Nanobody substitutions against a colicin D immunity protein

The target was a bacterial colicin D immunity protein domain-containing protein.

Target sequence: MTDLQGFHNKVMNFMVKLRNENVFDDSLYDEIFGTLEIFVEEWKTQDSIPKETFIICLYLTDFLAGGSRFLSDEDNEKLENACNAVHELFTTLED

Starting nanobody, numbered sequentially rather than by an antibody scheme: AVQLQASGGGFVQPGGSLRLSCAASGFTDIILEIGWFRQAPGKEREFVSYIHLIIGSTYYEDSVKGRFTISRDNSKNTVYLQMNSLRAEDTATYYCAALVRLSGSGGFGLDFYWGQGTQVTVSS

Predicted structure:
């Protein structure tokens, strides 16, 4: 996914699956993270982040950080790992 | 009482149009976004469209782009989904959902509130 609308749609679907179906969708997460890696490299060259993308990233990090008693220990570990990976990716913006 | 009231579903022929409405009431928390999801029998609930109530950005699932339009009234607590060029594949129960910023225990938090569905049937 190379456009903002597509990225936003994937994040929204991932969040709904996580909260409403209690499922960590591994394939969807991998697509989201891969697209985010591309965006972060782009943002480094622009010295700016699009507002709508920033807002969606705030939503994503909130959902990843929350954990859930309705998820298995395995899936909560996936959440913790995903949260750490996304935060580490964002720290690369510091140069 | 907190309510998301979805309406406007119905039966229509292929190529026809319907307009869905979602009215939010009773919320004391801030509603960030209101949108639509749909679920056909035997399928997962899928994203259709939503609008950010503060900045006004709109988002659409690829299969509905150019055919569906989401909008809001001036009150910001009612949104509409104009569905044009309807196809049999659009047949589903359409659910209105609100993304809400929860206050209270845990501090910053987000969750979805869901309305009852409204049926859209496009006969082939």
């Amino acid at each position: 996914m190379t456009d903002l609308q597509g990225f936003h749609n994937k994040v929204m679907n991932f969040m709904v699956k996580l909260r409403n179906e209690n499922v960590f969708d591994d394939s969807l997460y991998d697509e989201i993270f891969g697209t985010l890696e591309i965006f972060v490299e782009e943002w480094k060259t622009q010295d700016s982040i699009p507002k709508e993308t920033f807002i969606i990233c705030l939503y994503l990090t909130d959902f990843l950080a929350g954990g859930s008693r309705f998820l298995s220990d395995e899936d909560n570990e996936k959440l913790e790992n995903a949260c750490n990976a996304v935060h580490e990716l964002f720290t690369t913006l510091e140069d | 009482a907190v309510q998301l009231q979805a309406s406007g579903g119905g039966f229509v022929q292929p190529g026809g149009s319907l307009r869905l409405s979602c009215a939010a009431s009773g919320f004391t928390d801030i509603i960030l976004e209101i949108g639509w999801f749909r679920q056909a029998p035997g399928k997962e609930r899928e994203f259709v469209s939503y609008i950010h109530l503060i900045i006004g950005s709109t988002y659409y699932e690829d299969s509905v782009k150019g055919r569906f339009t989401i909008s809001r009234d001036n009150s910001k607590n009612t949104v509409y989904l104009q569905m044009n060029s309807l196809r049999a594949e659009d047949t589903a129960t359409y659910y209105c959902a609100a993304l809400v910023r929860l206050s209270g225990s845990g501090g910053f938090g987000l969750d979805f509130y869901w309305g009852q569905g409204t049926q859209v049937t496009v006969s082939s």

All structures and binding outcomes here are computational predictions, and none came from an assay.

The first step made the substitutions Leu99Phe and Gly109Arg in the binder's CDR3. Leu99 had rested against target Tyr59 and Phe63, while Gly109 only grazed target Asp62. For this variant, we'd expect binding on par with the starting design, which stayed the baseline. Phe99 also reached target Met15, apparently to little effect, and Arg109 still hardly met Asp62 despite their opposite charges.

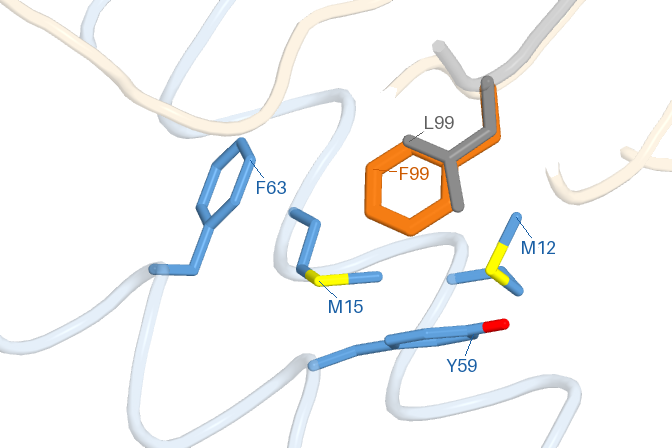
Leu99Phe, with the old side chain in gray, the new one in orange, and target Met12, Met15, Tyr59 and Phe63 in blue. The close-ups each come from a single predicted structure, whose polar contacts are dashed; the discussion ignores those that don't recur across predictions.

Next came Ser57Lys and Tyr59Ala in CDR2. Ser57 had hydrogen-bonded to target Glu52, and the binder's Tyr59 had lain against target Gln5 and His8. The variant was predicted to bind far less strongly and was dropped. No reliable pose emerged, so losing the aromatic ring was a plausible cause that could not be separated from adding the lysine.

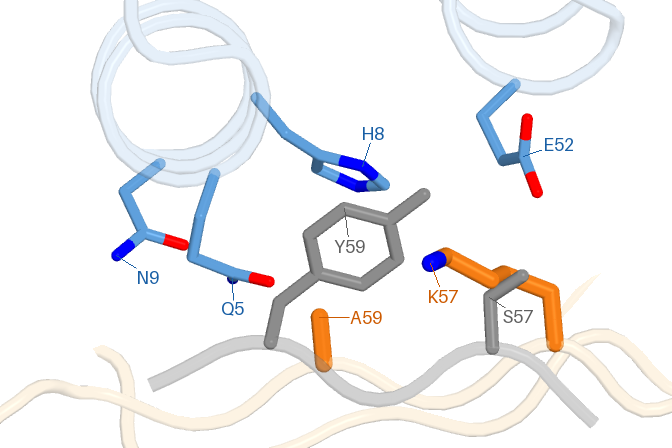
Tyr59Ala and Ser57Lys with target Gln5, His8, Asn9 and Glu52.

Ile55Leu changed a CDR2 residue that had only brushed target Glu52 and Ile55. With it applied, predicted binding was enhanced, and the variant became the baseline. Leu55 settled against the target's Ile55. Leucine branches one carbon farther from the backbone than isoleucine, which may have put its bulk within reach of that hydrophobic helix residue.

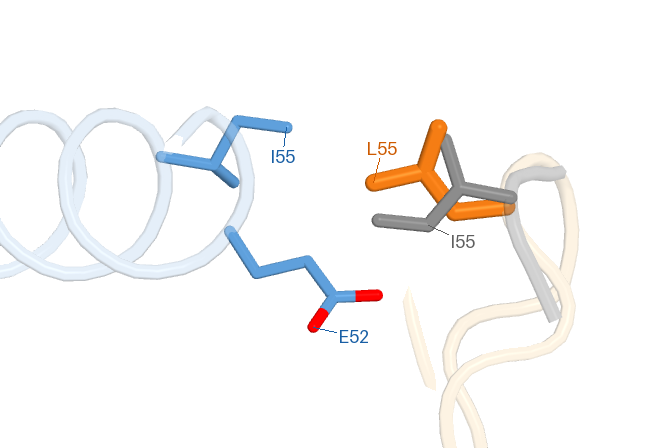
Binder Ile55Leu with target Glu52 and Ile55.

Glu33Val in CDR1 was paired with Leu110Lys in CDR3. Glu33 had touched and hydrogen-bonded to target Tyr59, and Leu110 had covered target Tyr59, Asp62 and Phe63. We'd expect weaker binding than the baseline's, so neither was kept. Lys110 stayed against both rings and formed a salt bridge with Asp62, but Val33 scarcely reached the target. The lost packing, or the cost of putting a charge beside aromatic rings, may have outweighed the new ion pair.

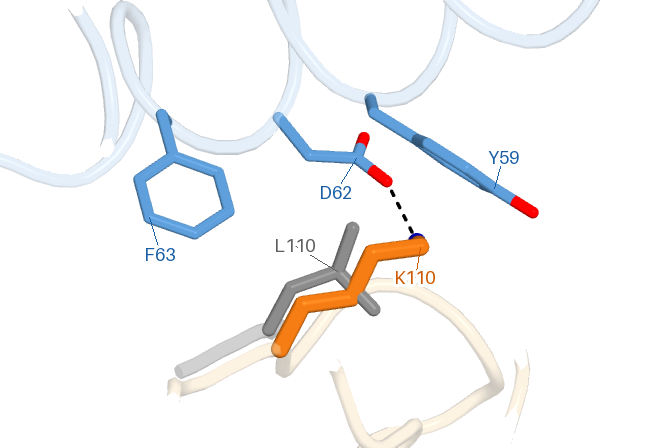
Leu110Lys with target Tyr59, Asp62 and Phe63.

The following step combined His52Ile in CDR2 with Gly109Ile. His52 had hydrogen-bonded to target Tyr59, and Gly109 had made only marginal contact with target Asp62. This variant was predicted to bind more strongly, and both substitutions were carried forward. Ile52 met target Ile55 and Ile56, Ile109 met target Asp62 and Ala65, and binder Glu33 moved its hydrogen bond from target Tyr59 to His8. Added nonpolar packing was the likely benefit, though either site could have supplied it.

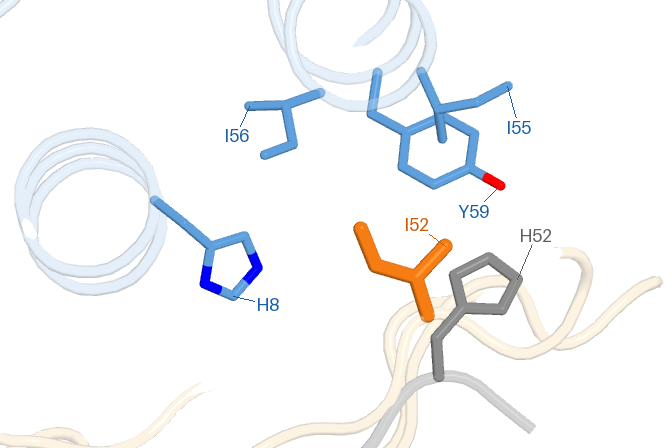
His52Ile with target His8, Ile55, Ile56 and Tyr59.

Arg101Ser and Leu110Ile both altered CDR3. Arg101 had formed a salt bridge with target Asp62, while Leu110 had contacted target Tyr59, Asp62 and Phe63 and made a backbone hydrogen bond to target Arg19. With the pair applied, modelled binding was reduced, and the baseline stood. Ser101 had no lasting contact, and Ile110 lost both Phe63 and the hydrogen bond. The missing charge, a poorly fitting beta-branched side chain, or both could have been responsible.

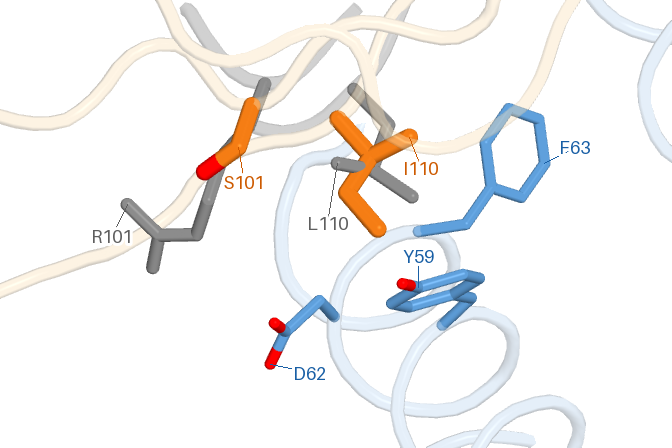
Leu110Ile and Arg101Ser with target Tyr59, Asp62 and Phe63.

In CDR2, Ile52Leu came with Thr58His. Ile52 had sat against target Ile55 and Ile56, and Thr58 had skimmed target Gln5. For this pair we'd expect binding on par with the baseline, which was retained. Leu52 added target Glu52 and Tyr59, His58 made no stable contact, and binder Glu33 lost its hold on target His8. The gains and losses may have cancelled.

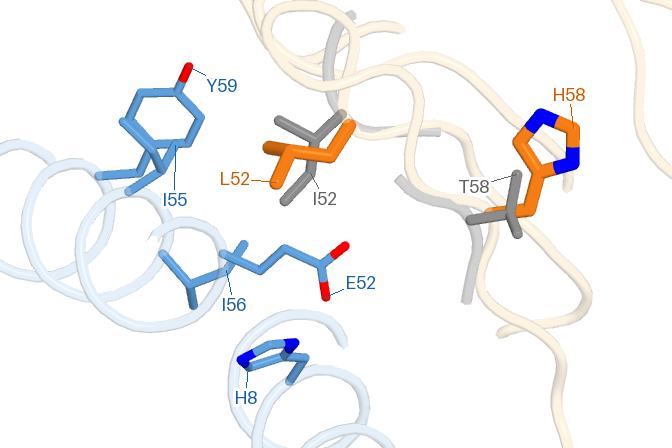
Ile52Leu and Thr58His with target His8, Glu52, Ile55, Ile56 and Tyr59.

Ile54Asp and Tyr59Arg put charges into CDR2. Ile54 had leaned on target Ile55, and binder Tyr59 on target Gln5, His8 and Ile56. The variant was expected to bind much less strongly and was set aside. Arg59 gained a hydrogen bond to His8 and a salt bridge with target Glu52 but left Ile56, and Asp54 found no steady partner. The new polar bonds apparently could not make up for uncovering the target's isoleucines, perhaps because charged groups must shed water to pair.

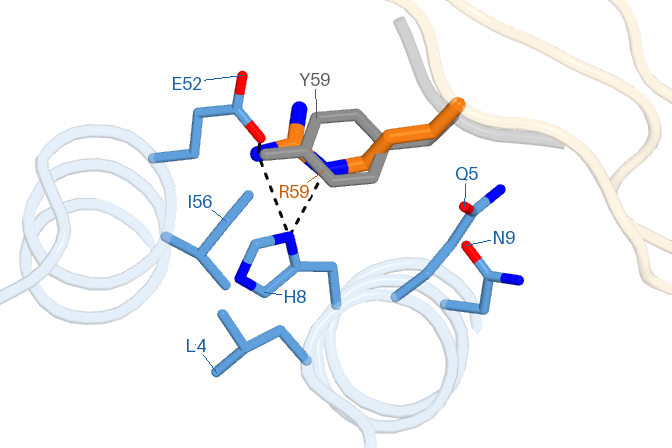
Tyr59Arg with target Leu4, Gln5, His8, Asn9, Glu52 and Ile56.

Another step joined Leu32Ile in CDR1 to Phe112Leu in CDR3. Leu32 had touched target Tyr59, and Phe112 had spanned target Met12, Met15, Val16 and Arg19. With both applied, predicted binding was greatly reduced, and they were discarded. The complex could not be modelled with confidence. One possibility was that leucine covered too little of the helix face where the phenyl ring had been.

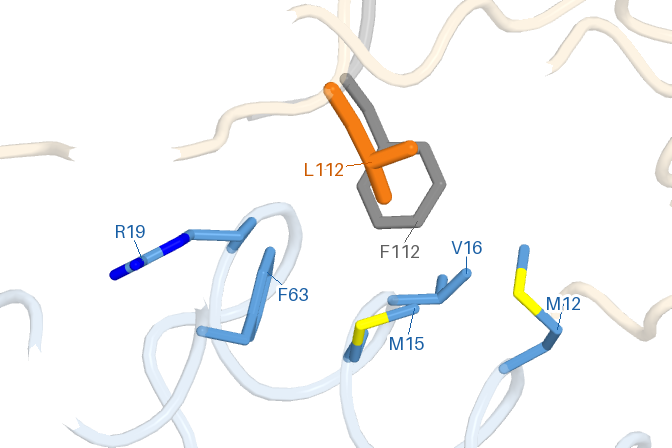
Phe112Leu with target Met12, Met15, Val16, Arg19 and Phe63.

Leu32Ile was then tried alone, again replacing the leucine beside target Tyr59. We'd expect it to bind more weakly than the baseline, so Leu32 stayed. Ile32 still touched that tyrosine, but binder Glu33, Phe47 and Tyr59 each lost some packing, suggesting that the new branching disturbed the wider fit. The milder decline implied that Phe112Leu had added harm of its own in the previous step.

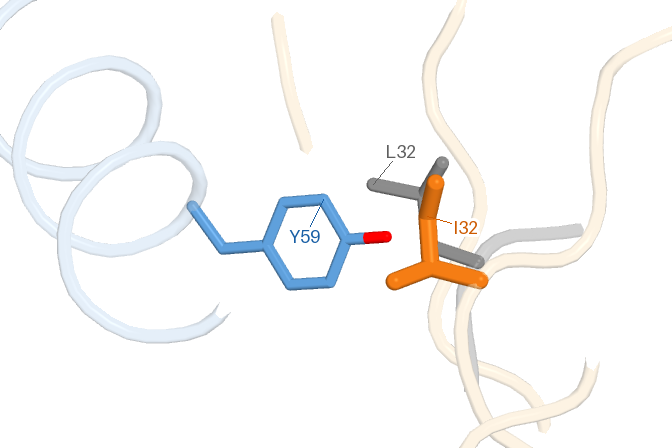
Leu32Ile with target Tyr59.

Ser57Gly removed the CDR2 hydroxyl that had hydrogen-bonded to target Glu52. The variant was predicted to bind about as strongly as the baseline and was not adopted. Gly57 bonded to Glu52 through its backbone, and binder Tyr59 bonded to it too, although binder Ile52 and Leu55 slipped off target Ile55. The serine side chain therefore seemed dispensable when other groups could satisfy the glutamate.

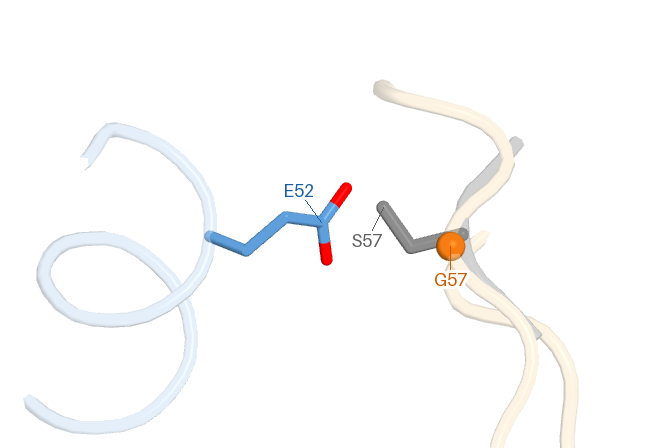
Ser57Gly with target Glu52.

Glu33Ile was tested with Phe108Tyr in CDR3. Glu33 had hydrogen-bonded to target His8 and touched target Tyr59, while Phe108 had lain among target Arg19, Gly67, Ser68 and Phe70. With these applied, computed binding was maintained, and the baseline did not change. Ile33 contacted target Met12 and Tyr59, and Tyr108 gave up Phe70 but hydrogen-bonded to Ser68. Isoleucine may have preserved packing that the smaller valine could not, so a charge at position 33 did not look essential.

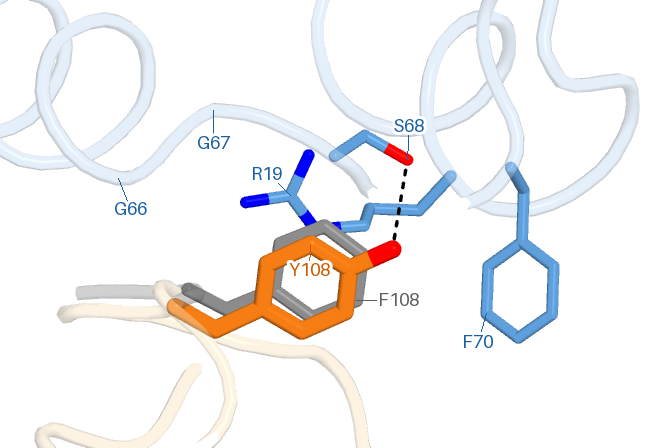
Phe108Tyr with target Arg19, Gly66, Gly67, Ser68 and Phe70.

Tyr50Lys and Leu55Gln followed in CDR2. Tyr50 had rested on target Met12, and Leu55 on target Lys51, Glu52 and Ile55. For this variant we'd expect far weaker binding than the baseline's, and it was rejected. There was no trustworthy pose to inspect, but placing polar groups at two packing positions could have cost much of the loop's hydrophobic contact.

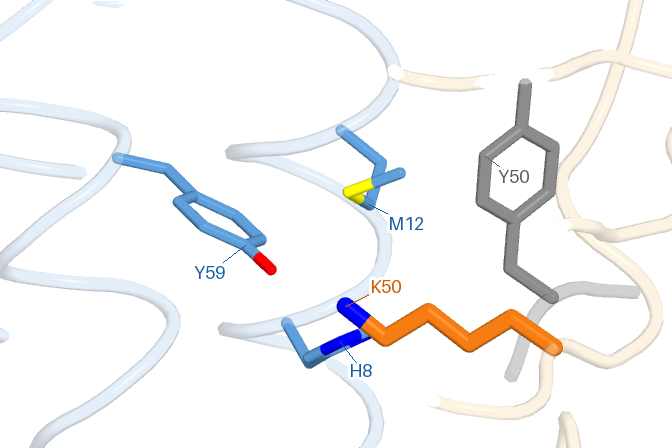
Tyr50Lys with target His8, Met12 and Tyr59.

Glu33His was combined with Gly106Asn in CDR3. Glu33 had engaged target His8 and Tyr59, whereas Gly106 had barely reached target Arg69. The variant was expected to bind far less strongly and was not kept. His33 lost the His8 bond and touched target Met12 and Tyr59, and Asn106 had no persistent contact. Since the tolerated Ile33 had the same partners, the contacts did not explain the drop. The imidazole's shape or the loss of a flexible glycine might have mattered.

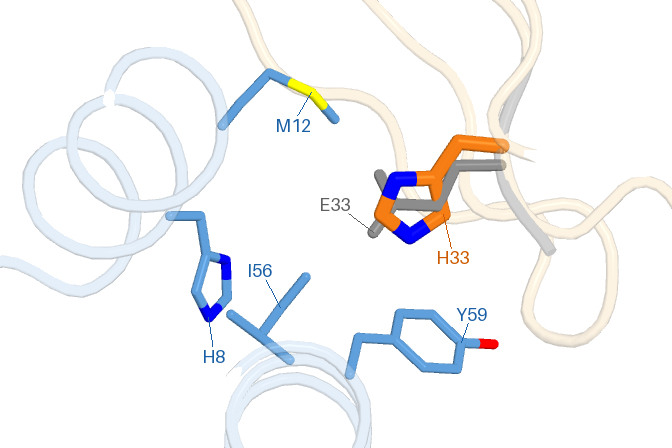
Glu33His with target His8, Met12, Ile56 and Tyr59.

Phe108Tyr returned alongside Ile109Arg. Phe108 had contacted target Arg19, Gly67, Ser68 and Phe70, and Ile109 target Asp62 and Ala65. With both applied, modelled binding was about the same, so the baseline remained. Tyr108 again bonded to Ser68 but lost Gly67 and Phe70, while Arg109 kept isoleucine's partners and added a salt bridge with Asp62. These polar bonds may merely have offset the lost packing.

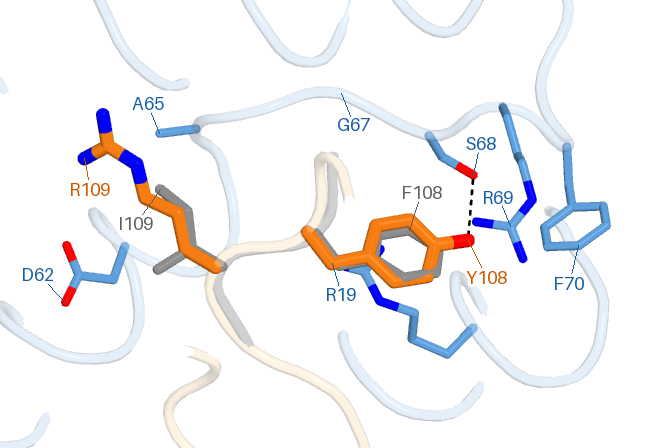
Phe108Tyr and Ile109Arg with target Arg19, Asp62, Ala65, Gly67, Ser68 and Phe70.

Tyr50Lys was next paired with Phe108Ile, replacing the rings that had met target Met12 and the target's Arg19, Gly67, Ser68 and Phe70, respectively. We'd expect binding weaker than the baseline's, and both aromatics were retained. Lys50 still reached Met12, Ile108 held only Ser68, and binder Glu33 and Glu44 lost their links to target His8 and Lys17. Either substitution could have been at fault, although both variants carrying Lys50 had now fared poorly.

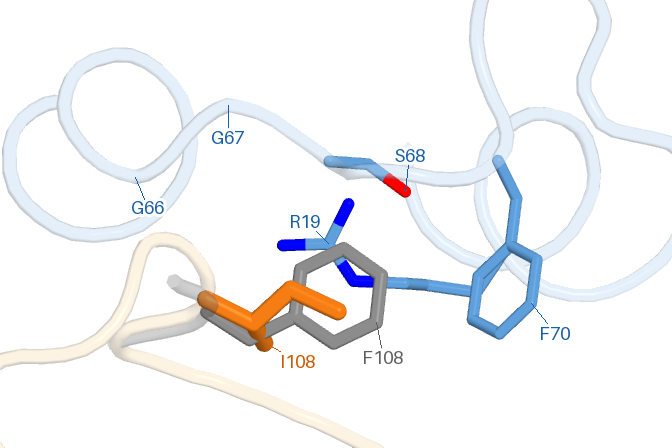
Phe108Ile with target Arg19, Gly66, Gly67, Ser68 and Phe70.

Ile52Leu reappeared with Leu102Val in CDR3. Ile52 had adjoined target Ile55 and Ile56, and Leu102 had lacked any consistent target contact. This variant was predicted to bind more strongly and became the baseline. Leu52 bridged target Ile55 and Tyr59, and Val102 stayed off the interface. Binder Leu99 gained target Met15, while binder Phe108 lost target Arg19, Gly67 and Ser68. The contacts gave no clear explanation. Because Leu52 had been neutral beside His58, either Val102 helped indirectly or His58 had perhaps masked a benefit.

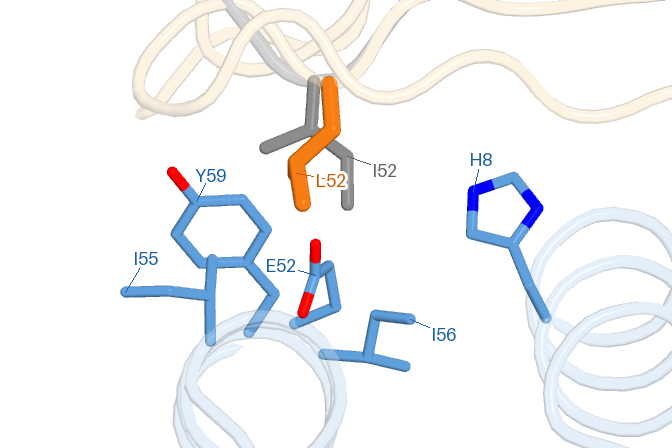
Ile52Leu with target His8, Glu52, Ile55, Ile56 and Tyr59.

Glu33Gly was tried with the reversion Leu52Ile. Glu33 had bonded to target His8 and lain against target Tyr59, and Leu52 had touched target Ile55 and Tyr59. With these applied, predicted binding was sharply reduced, and the baseline was kept. Gly33 made no steady contact and Ile52 retained only Ile55, so both positions let go of Tyr59. Ile52 had served in an earlier baseline, making the glycine the likelier cause, though it was never tested alone.

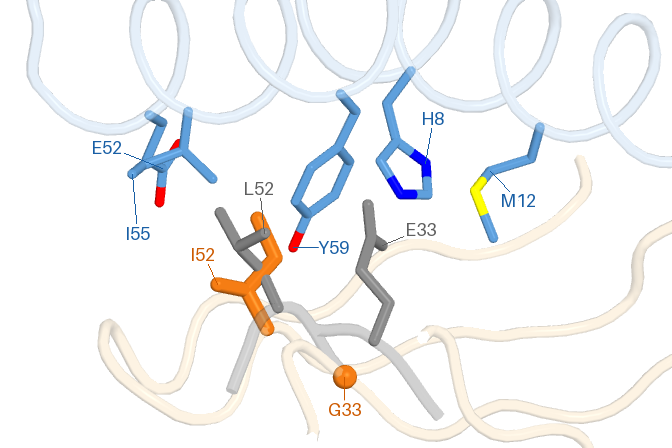
Leu52Ile and Glu33Gly with target His8, Met12, Glu52, Ile55 and Tyr59.

The best design overall carried His52Leu, Ile55Leu, Leu102Val and Gly109Ile. It was predicted to bind far better than the starting nanobody, with moderate confidence in the modelled interface.

Final sequence: AVQLQASGGGFVQPGGSLRLSCAASGFTDIILEIGWFRQAPGKEREFVSYILLILGSTYYEDSVKGRFTISRDNSKNTVYLQMNSLRAEDTATYYCAALVRVSGSGGFILDFYWGQGTQVTVSS

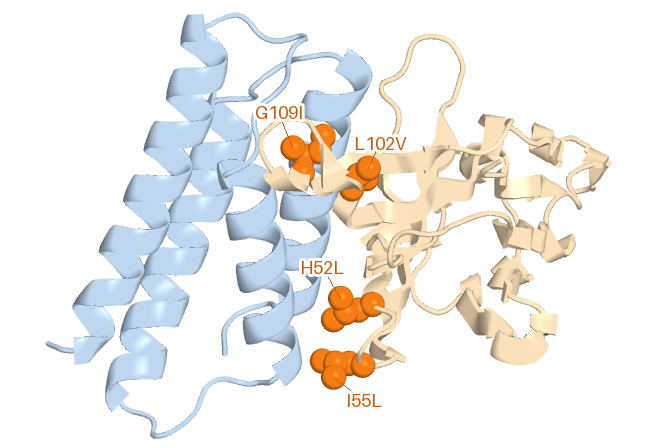
The final complex, with the target in pale blue, the binder in pale orange, and side chains that differ from the start as orange spheres.

Taken together, the predictions favored well-fitted hydrophobic cover over the target's helices. Binder Phe37, Phe47, Tyr50, Leu99, Phe112 and Trp114 covered the target's Met12, Met15 and Val16 strip, with aromatic rings apparently preferred at 50 and 112. In CDR2, aliphatic residues at 52, 54 and 55 and tyrosine at 59 suited the patch around target Ile55 and Ile56, and Ile55Leu was the only gain traced to a single substitution. Leucines at binder 32 and 110 flanked target Tyr59, and position 33 did best with glutamate or isoleucine against that ring. Binder Glu44, Asp111 and the Tyr60 backbone made polar contacts that were never directly tested.

The predictions left room for phenylalanine at binder 99, glycine at 57, tyrosine at 108 and arginine at 109. They disfavored isoleucine at 32 and, on the less certain evidence of paired substitutions, smaller side chains at 33, 59, 108 or 112, histidine at 33, isoleucine at 110, and charged or polar replacements at 50, 54, 55, 59 or 110. No variant whose new side chain formed a salt bridge was predicted to bind better, so trading packing for an ion pair looked like a poor bet on this surface.